# Designing a minibinder against a Paenibacillus HxlR family regulator

A tryptophan near the C-terminus was the most distinctive residue of this site on an HxlR family transcriptional regulator from Paenibacillus. Around it lay a largely helical surface of leucines, isoleucine and methionine, bordered by polar residues. All structures and binding outcomes described here came from computational prediction, not measurement.

Target sequence: MTTAKSSNNYIPKTPLTIECNVEKTLEVLGGKWAFLVLRELFDGTQRFGALQRKITNVSPRALTSTLRHLEEHGVLERHVFPTVPVTVEYSLTPKGEDLHQILKEMKLWSAKWT

Starting binder, a 64-residue design with three helices: SEDELIKFAEGAMGVFEEARENGDMDAEALSRRIEKLHKILFPGASEEKRKKMMKEFKEFLDKV

A model of the two together, with the target as the first chain:
């Protein structure tokens, strides 16, 4: 899915429409590895190896693809430091931190829900 | 399944994002929209399965 839809240009092929932000969020997160990476980064900056150890059963290839995907969507950023050996770290962008706030709001709403 | 719960959670984040942008964070309205989301994401699901997933979703959010 290469096209991001905006509210002013949204003309769905199906009359039953997913809200614009729902479709965007599903595209941005894209599966359980993305959600789990996001969750780990709520605790702060992480290196690749730390993420792999914390996310049970993720393969290095799946983690690499997931990190690339989230970076492309502006959720996290990759920082390369000129250490010996090179240090690579991942941290949330302001967009990624906003997703953290949204999750907190959902948890509060869910606590009141019967 | 966990994969379905995560997909539902991701969709729900979009619902909440839209609601916040529109200034409409009414809990009952959000509940109706979340139930509608379930029908859109899992169109073949029975009412019994929908109620079960909504309960499981609350439990999932408590763990995240």
């Amino acid at each position: 899915m290469t096209t991001a839809k905006s509210s002013n240009n949204y003309i769905p092929k199906t009359p039953l429409t997913i809200e614009c932000n729902v479709e965007k969020t599903l595209e941005v997160l894209g599966g359980k590895w993305a959600f789990l990476v996001l969750r780990e980064l709520f605790d702060g900056t992480q290196r690749f190896g730390a993420l792999q150890r914390k996310i049970t059963n993720v393969s290095p290839r799946a983690l690499t693809s997931t990190l690339r995907h989230l970076e492309e969507h502006g959720v996290l950023e990759r920082h390369v430091f000129p250490t010996v050996p090179v240090t690579v770290e991942y941290s949330l962008t302001p967009k990624g931190e906003d997703l953290h706030q949204i999750l907190k709001e959902m948890k509060l709403w869910s606590a009141k829900w019967t | 399944s966990e994969d379905e719960l995560i997909k539902f959670a991701e969709g729900a984040m979009g619902v909440f994002e839209e609601a916040r942008e529109n200034g409409d964070m009414d809990a009952e309205a959000l509940s109706r929209r979340i139930e509608k989301l379930h029908k859109i994401l899992f169109p073949g699901a029975s009412e019994e399965k929908r109620k079960k997933m909504m309960k499981e979703f609350k439990e999932f959010l408590d763990k995240v």

In each round a script made replacements in the baseline, the best binder so far, and the variant was compared with it. Replacements always refer to the binder, and their contact partners to the target.

## Round 1

Glu17Tyr, Glu18Asp and Asn22Glu, all in helix 1, gave a better predicted binder, which became the baseline. Glu17 had hydrogen-bonded to target Thr25 but sat near the like-charged Asp98. Tyrosine instead hydrogen-bonded to Asp98 and packed against Asn21, Thr25, Leu99 and Ile102, plausibly turning repulsion into a good fit. Asp18 kept the bond to target Asn21 and added backbone bonds at Cys20 and Asn21, while Glu22 made no lasting contact. Their individual contributions were not separated.

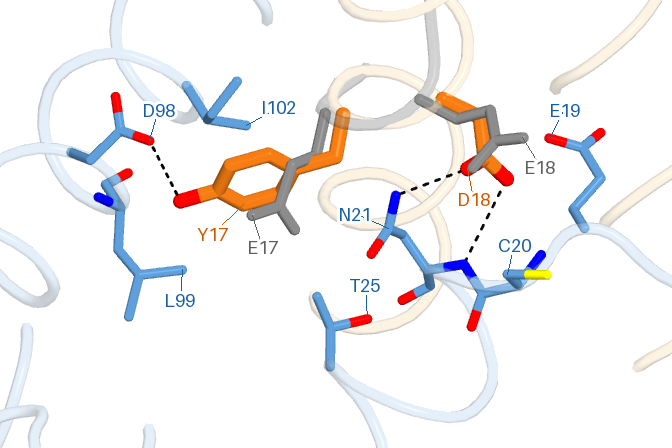
Glu17Tyr and Glu18Asp near target Asn21, Thr25, Asp98 and Ile102, with old side chains gray, new ones orange and target residues blue. In every panel, a dashed line is a polar contact in that particular model; the text counts only contacts that most of the models share.

## Round 2

With Glu10Val and Gly11Ala in helix 1, the design was again a better predicted binder, and both were carried forward. Glu10 had lain against target Leu29; valine nestled among Thr25, Leu26, Leu29 and Phe35. Alanine rested on Leu26, which glycine had only grazed. Small nonpolar side chains probably suited this greasy patch better than a charge and a gap.

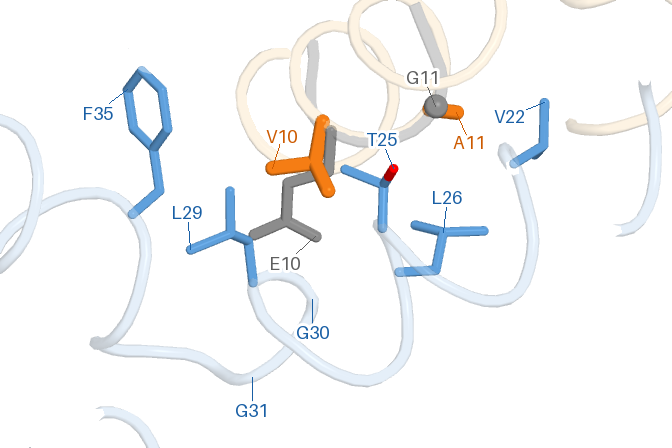
Glu10Val and Gly11Ala beside target Thr25, Leu26, Leu29 and Phe35.

## Round 3

Ile6Leu, Ala11Lys, Asp18Asn and Arg20Gly, all in helix 1, made a far poorer predicted binder and were dropped. The binder shifted on the target. Leu6 kept target Phe35 but lost Leu36, and the other new residues had no stable partners. Gone were the packing on Leu26, the hydrogen bond to Asn21 and the salt bridge to Asp98, any of which could have mattered.

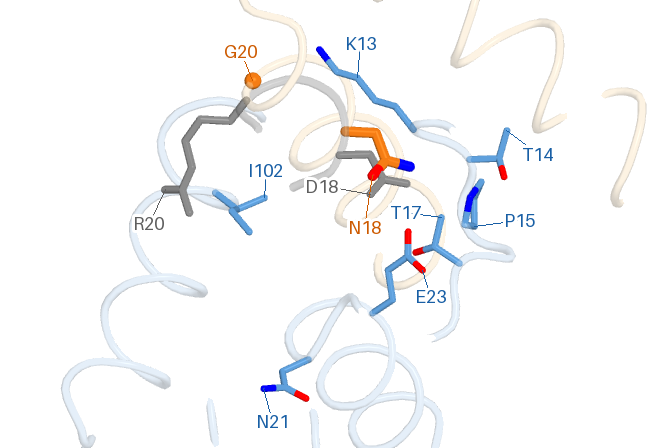
Asp18Asn and Arg20Gly with target Thr17, Asn21, Glu23 and Ile102.

## Round 4

The combination of Ile6Trp, Ala12Tyr, Gly14Asn and Glu28Val was a much poorer predicted binder, so the baseline stood. Trp6 reached target Gly31 and Lys32 but left Leu36, Tyr12 stayed on Met106, and Asn14 hydrogen-bonded to Thr25. In helix 2, Val28 lost the glutamate's contact with Trp113. The pose moved and binder Asp3 lost its salt bridge to target Lys32, suggesting too much added bulk on helix 1.

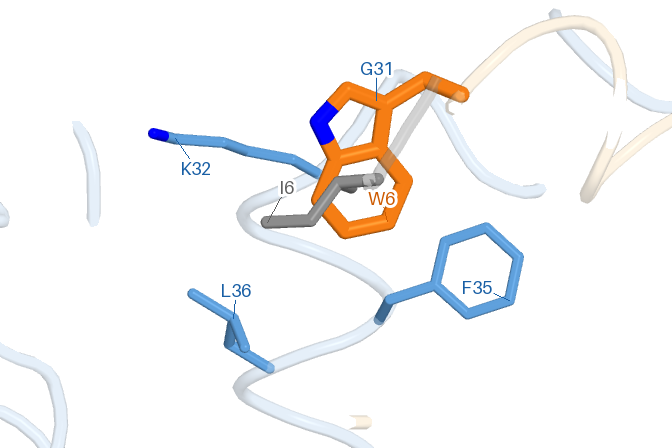
Ile6Trp beside target Gly31, Lys32, Phe35 and Leu36.

## Round 5

Ala9Leu, Ala11Trp and Asp18Leu yielded a poorer predicted binder and were not kept. Each added nonpolar contact from helix 1: Leu9 with target Phe35 and Met106, Trp11 and Leu18 with Val22. However, leucine could not reproduce the aspartate's hydrogen bond to Asn21, and binder Val10, Ala12 and Leu37 all lost contacts. The larger side chains may have disturbed their neighbours' packing.

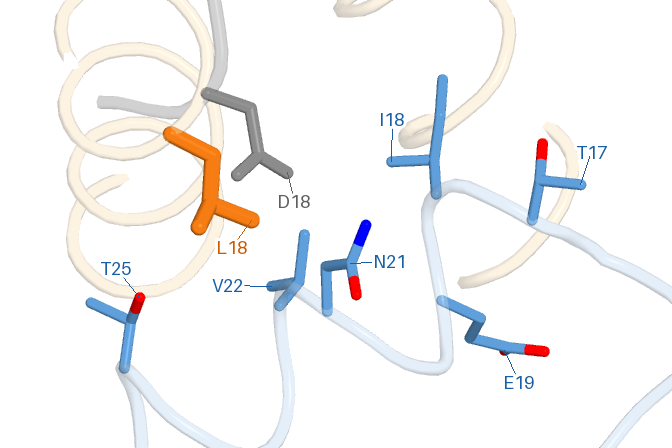
Asp18Leu near target Glu19, Asn21 and Val22.

## Round 6

Val10Ile with Tyr17Phe was an equivalent predicted binder, leaving the baseline in place. Isoleucine touched the same target patch as valine, and phenylalanine still lay against Asn21 and Ile102, with Leu99 alongside. The ring at position 17 therefore seemed more important than its hydroxyl.

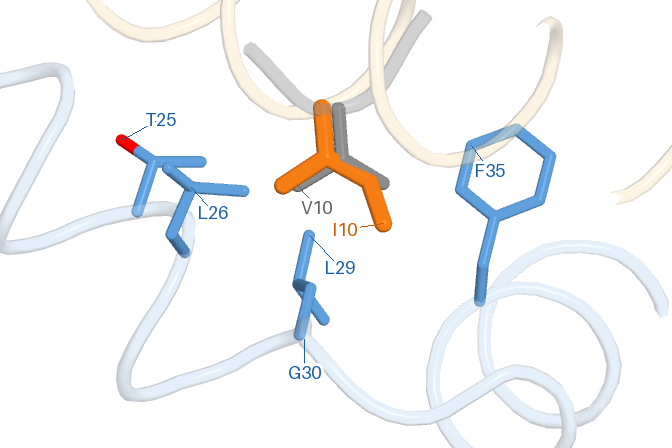
Val10Ile among target Thr25, Leu26, Leu29 and Phe35.

## Round 7

Ala11Leu, Arg20Pro and Leu37Ala produced a far poorer predicted binder and were discarded. The complex could not be modelled reliably, so the new contacts were unknown. The old residues had engaged target Leu26, Asp98 and Ile102, and Val22, respectively. Proline cannot form a salt bridge and may also have disrupted helix 1.

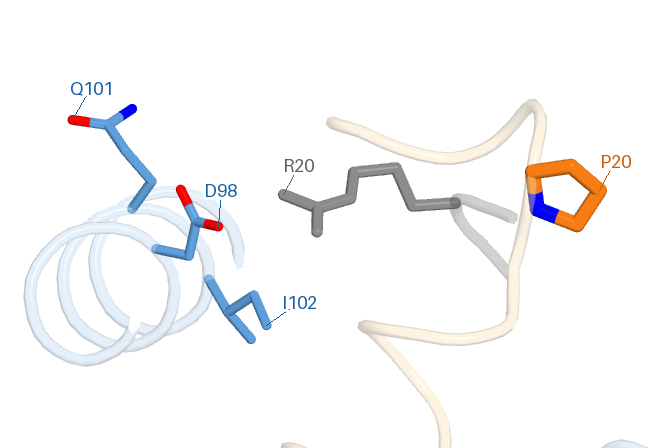
Arg20Pro near target Asp98, Gln101 and Ile102.

## Round 8

Gly14Leu, Asp18Phe, Leu30Phe and Lys58Leu also gave a much poorer predicted binder, with no trustworthy placement, and were rejected. Gly14 had sat close to target Asn21, Val22 and Thr25, Asp18 had bonded to Asn21, Leu30 had rested on Trp109, and Lys58 had skimmed the C-terminus. Crowding and lost hydrogen bonding were possible causes, but no contacts were available to confirm them.

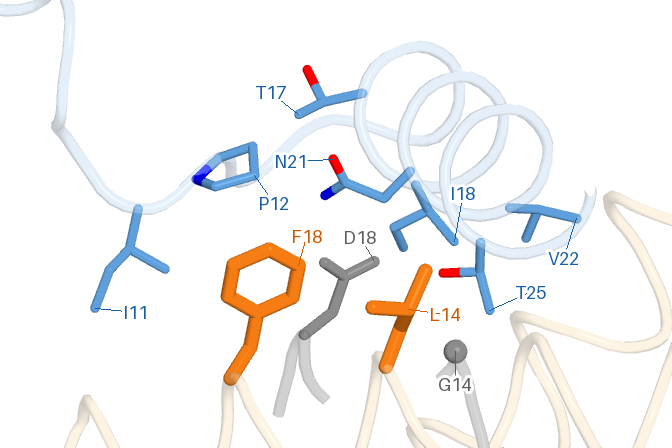
Gly14Leu and Asp18Phe near target Ile18, Asn21, Val22 and Thr25.

## Round 9

Asp26Ser, Ala27Val, Ile34Val and Ile40Lys made a better predicted binder and entered the baseline together. At the start of helix 2, Val27 packed on target Lys112 as well as Trp113, though the alanine's backbone bond to Trp109 disappeared. Val34 stayed on Trp109, Lys40 gained contact with Thr17, and loop position 26 remained unengaged. Broader coverage at the edges of the site may explain the gain.

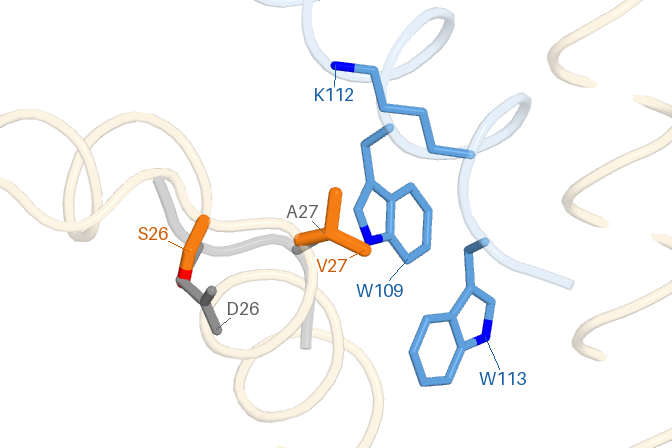
Ala27Val and Asp26Ser beside target Trp109, Lys112 and Trp113.

## Round 10

After Ala12Ser, Lys36Arg and Lys55Arg, the design was neither a better nor a poorer predicted binder, and the baseline was retained. Serine was small enough to keep the alanine's contact with target Met106. Positions 36 and 55, in helices 2 and 3, had no regular target partner before or after.

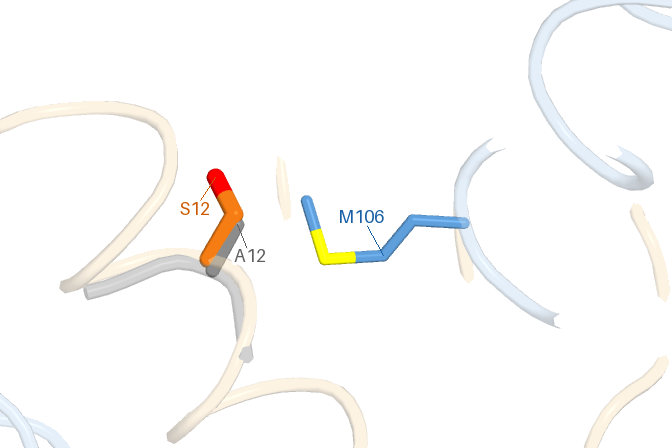
Ala12Ser next to target Met106.

## Round 11

Phe57Leu and Lys58Tyr, in helix 3, gave a poorer predicted binder and were set aside. Leu57 packed on target Trp109, which phenylalanine had only brushed, and Tyr58 spread across Trp109, Ser110, Trp113 and Thr114. The lysine's hydrogen bond to the Trp113 backbone was lost, however, and the extra packing perhaps could not compensate.

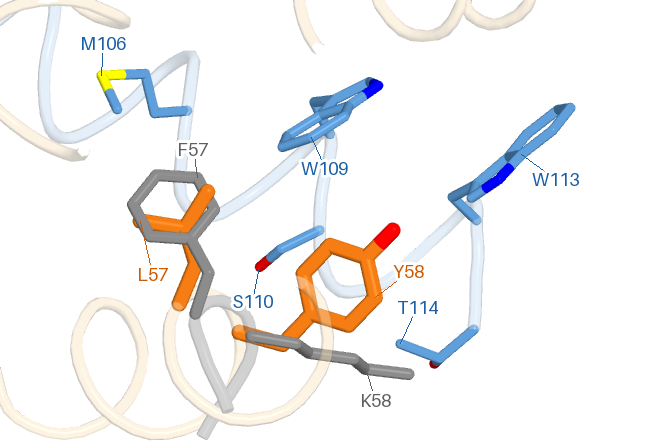
Phe57Leu and Lys58Tyr with target Trp109, Ser110, Trp113 and Thr114.

## Round 12

The variant carrying Lys7Leu, Met13Gln and Phe57Val was a far poorer predicted binder and went no further. Met13 had sat in helix 1 among target Leu29, Leu99, Ile102 and Met106. Glutamine bonded to the Leu99 backbone but lost Leu29, and its amide was probably ill suited to such nonpolar surroundings. Leu7 gave up the lysine's bond to the Gly30 backbone, and Val57 fell out of contact.

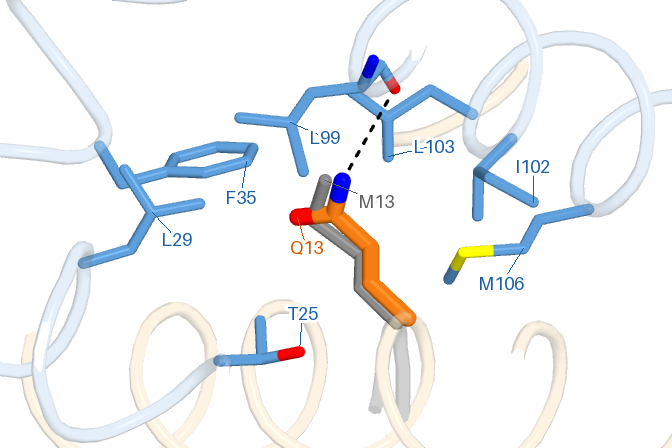
Met13Gln among target Leu29, Leu99, Ile102, Leu103 and Met106.

## Round 13

Asp3Ala, Phe16Tyr, Phe60Met and Val64Leu resulted in a much poorer predicted binder, and none was adopted. In a shifted pose, Ala3 lacked the salt bridge to target Lys32, and Tyr16 lost the phenylalanine's seat on Ile102, Glu105, Met106 and Trp109. Met60 moved from near Phe35 onto Met106 and Trp109, while terminal Leu64 left Arg39 and Leu103. The rearrangement obscured which replacement was responsible.

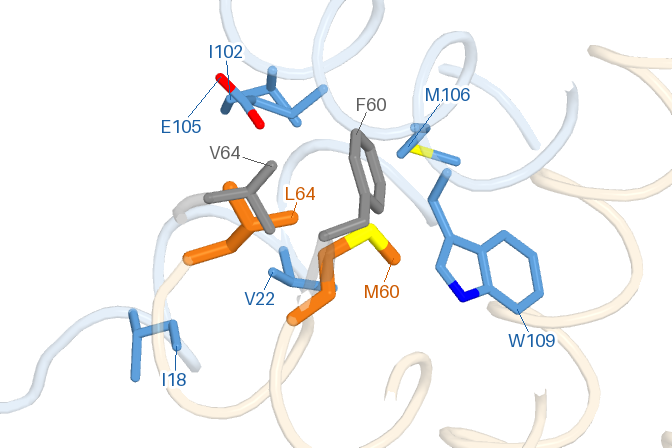
Phe60Met and Val64Leu near target Ile102, Met106 and Trp109, with the old binder overlaid on the new pose.

## Round 14

Ser31Thr and Glu59Arg gave a comparable predicted binder, so the baseline held. In helix 2, threonine preserved the serine's hydrogen bond to target Trp109, though not its contact with Trp113. Position 59 stayed clear of the target, probably explaining why reversing its charge mattered little.

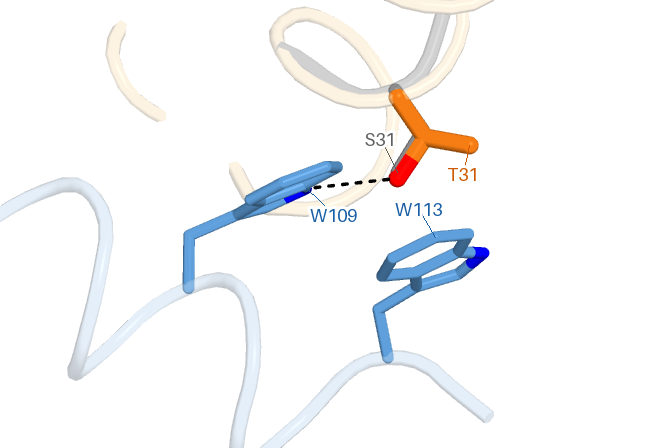
Ser31Thr beside target Trp109 and Trp113.

## Round 15

Combining Ala12Ser, Ser31Thr and Phe57Leu made an equally good predicted binder, which did not displace the baseline. Ser12 loosened its contact with target Met106, Thr31 kept the bond to Trp109, and Leu57 again packed on that tryptophan. Tolerance of Leu57 here pointed to Lys58Tyr as the likelier problem in round 11.

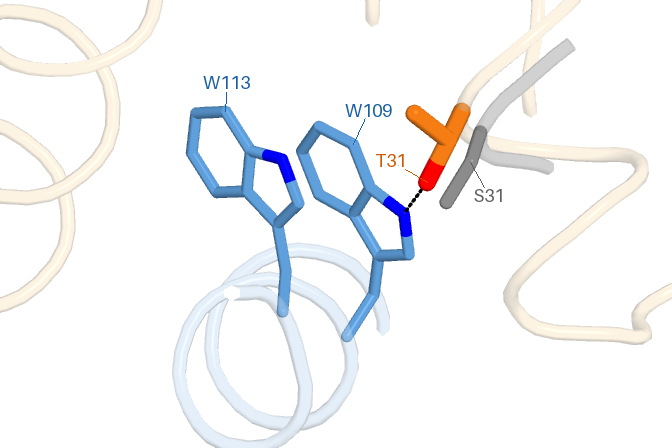
Ser31Thr with target Trp109 and Trp113.

## Round 16

Ser31Thr paired with Lys36Arg was likewise an equivalent predicted binder and was not retained. The hydroxyl at position 31 still bonded to target Trp109, and arginine, like lysine, found no steady partner.

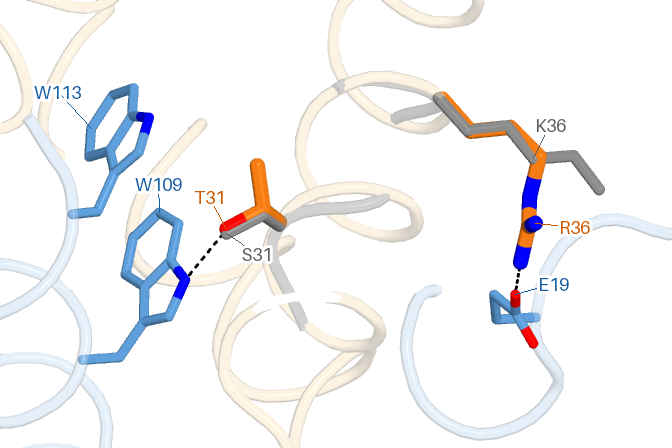
Ser31Thr and Lys36Arg with target Glu19, Trp109 and Trp113.

## Round 17

Phe16Ala, Asp18Glu and Asp62Glu led to a poorer predicted binder and were dropped. Alanine touched only target Met106, giving up Ile102, Glu105 and Trp109 and probably leaving a hollow. Glu18 bonded to the Asn21 backbone but no longer to its side chain, and binder Glu21 also lost its bond to Asn21. Position 62, in helix 3, remained peripheral.

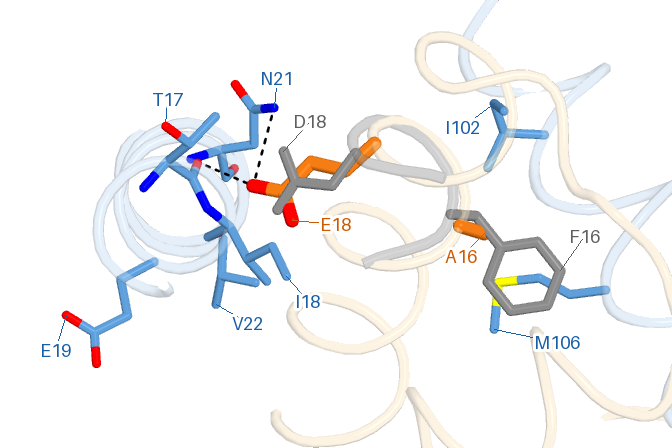
Phe16Ala and Asp18Glu near target Asn21, Ile102 and Met106.

## Round 18

With Lys7Leu and Lys39Arg, the design was about as good a predicted binder as the baseline, which remained. Leu7 traded the bond to target Gly30 for a glancing touch on Leu26, and position 39 stayed out of contact. That bond thus seemed dispensable, implicating Met13Gln or Phe57Val in round 12.

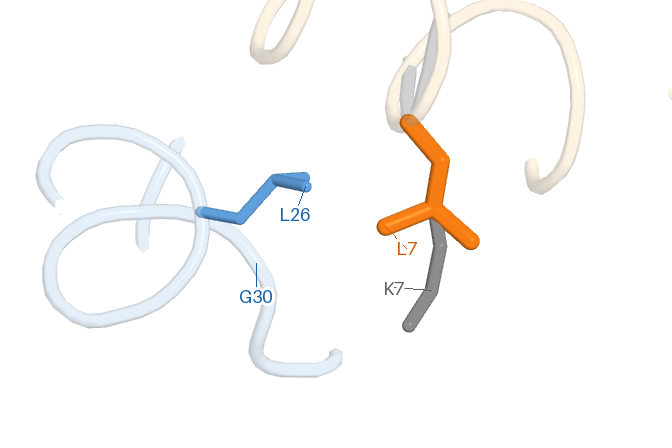
Lys7Leu near target Leu26 and Gly30.

## Round 19

Ala29Ser and Ser31Thr, both in helix 2, gave a similar predicted binder and were not carried forward. Position 29 did not engage the target with either residue, while Thr31 matched serine in bonding to Trp109 and packing on Trp113.

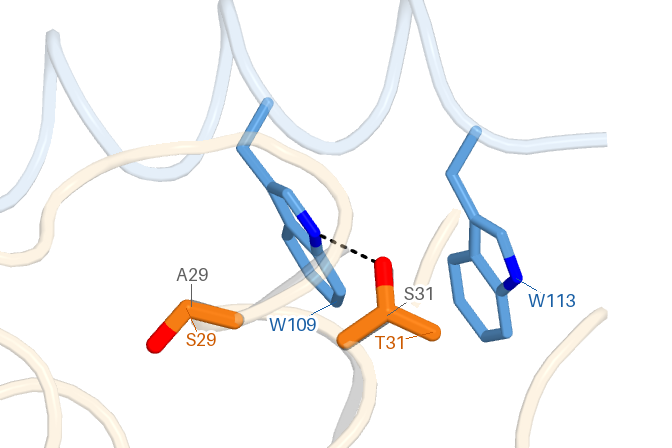
Ala29Ser and Ser31Thr near target Trp109 and Trp113.

## The final design and what the target wanted

The best design came from round 9 and carried the replacements of rounds 1, 2 and 9. It was a far better predicted binder than the start, with a confidently modelled interface.

Final sequence: SEDELIKFAVAAMGVFYDAREEGDMSVEALSRRVEKLHKKLFPGASEEKRKKMMKEFKEFLDKV

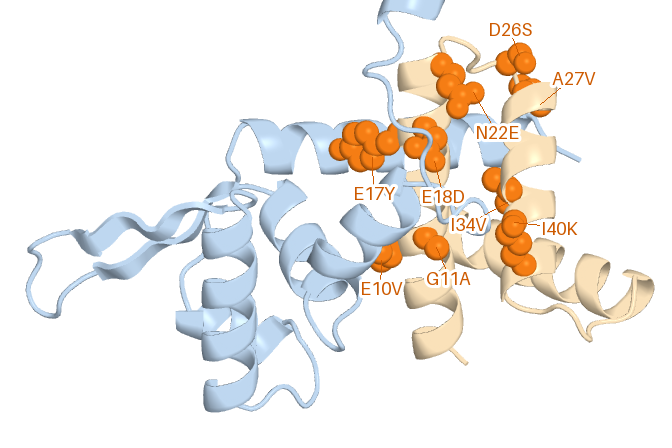
The final complex, with the target pale blue, the binder pale orange and side chains differing from the start as orange spheres.

The predictions favored a closely fitted nonpolar face on helix 1: valine or isoleucine at binder position 10 and alanine at 11 by target Leu26, methionine at 13 between Leu29 and Met106, phenylalanine at 16 by Trp109, and an aromatic ring at 17 on Ile102. Helix 2 covered the target's Trp109 and Trp113 with aliphatic residues at 27, 30 and 34 and a small hydroxyl side chain at 31.

Around this core, the favored designs kept polar anchors: binder Asp3 to target Lys32, Asp18 to Asn21, Arg20 to Asp98, and Lys58 to the Trp113 backbone. The predictions disfavored variants with large side chains at binder positions 11 or 14, glutamine at 13, or replacements of Phe16 or those anchors. Because replacements came in groups, these preferences remained inferences, but extra contact alone did not reliably improve predicted binding.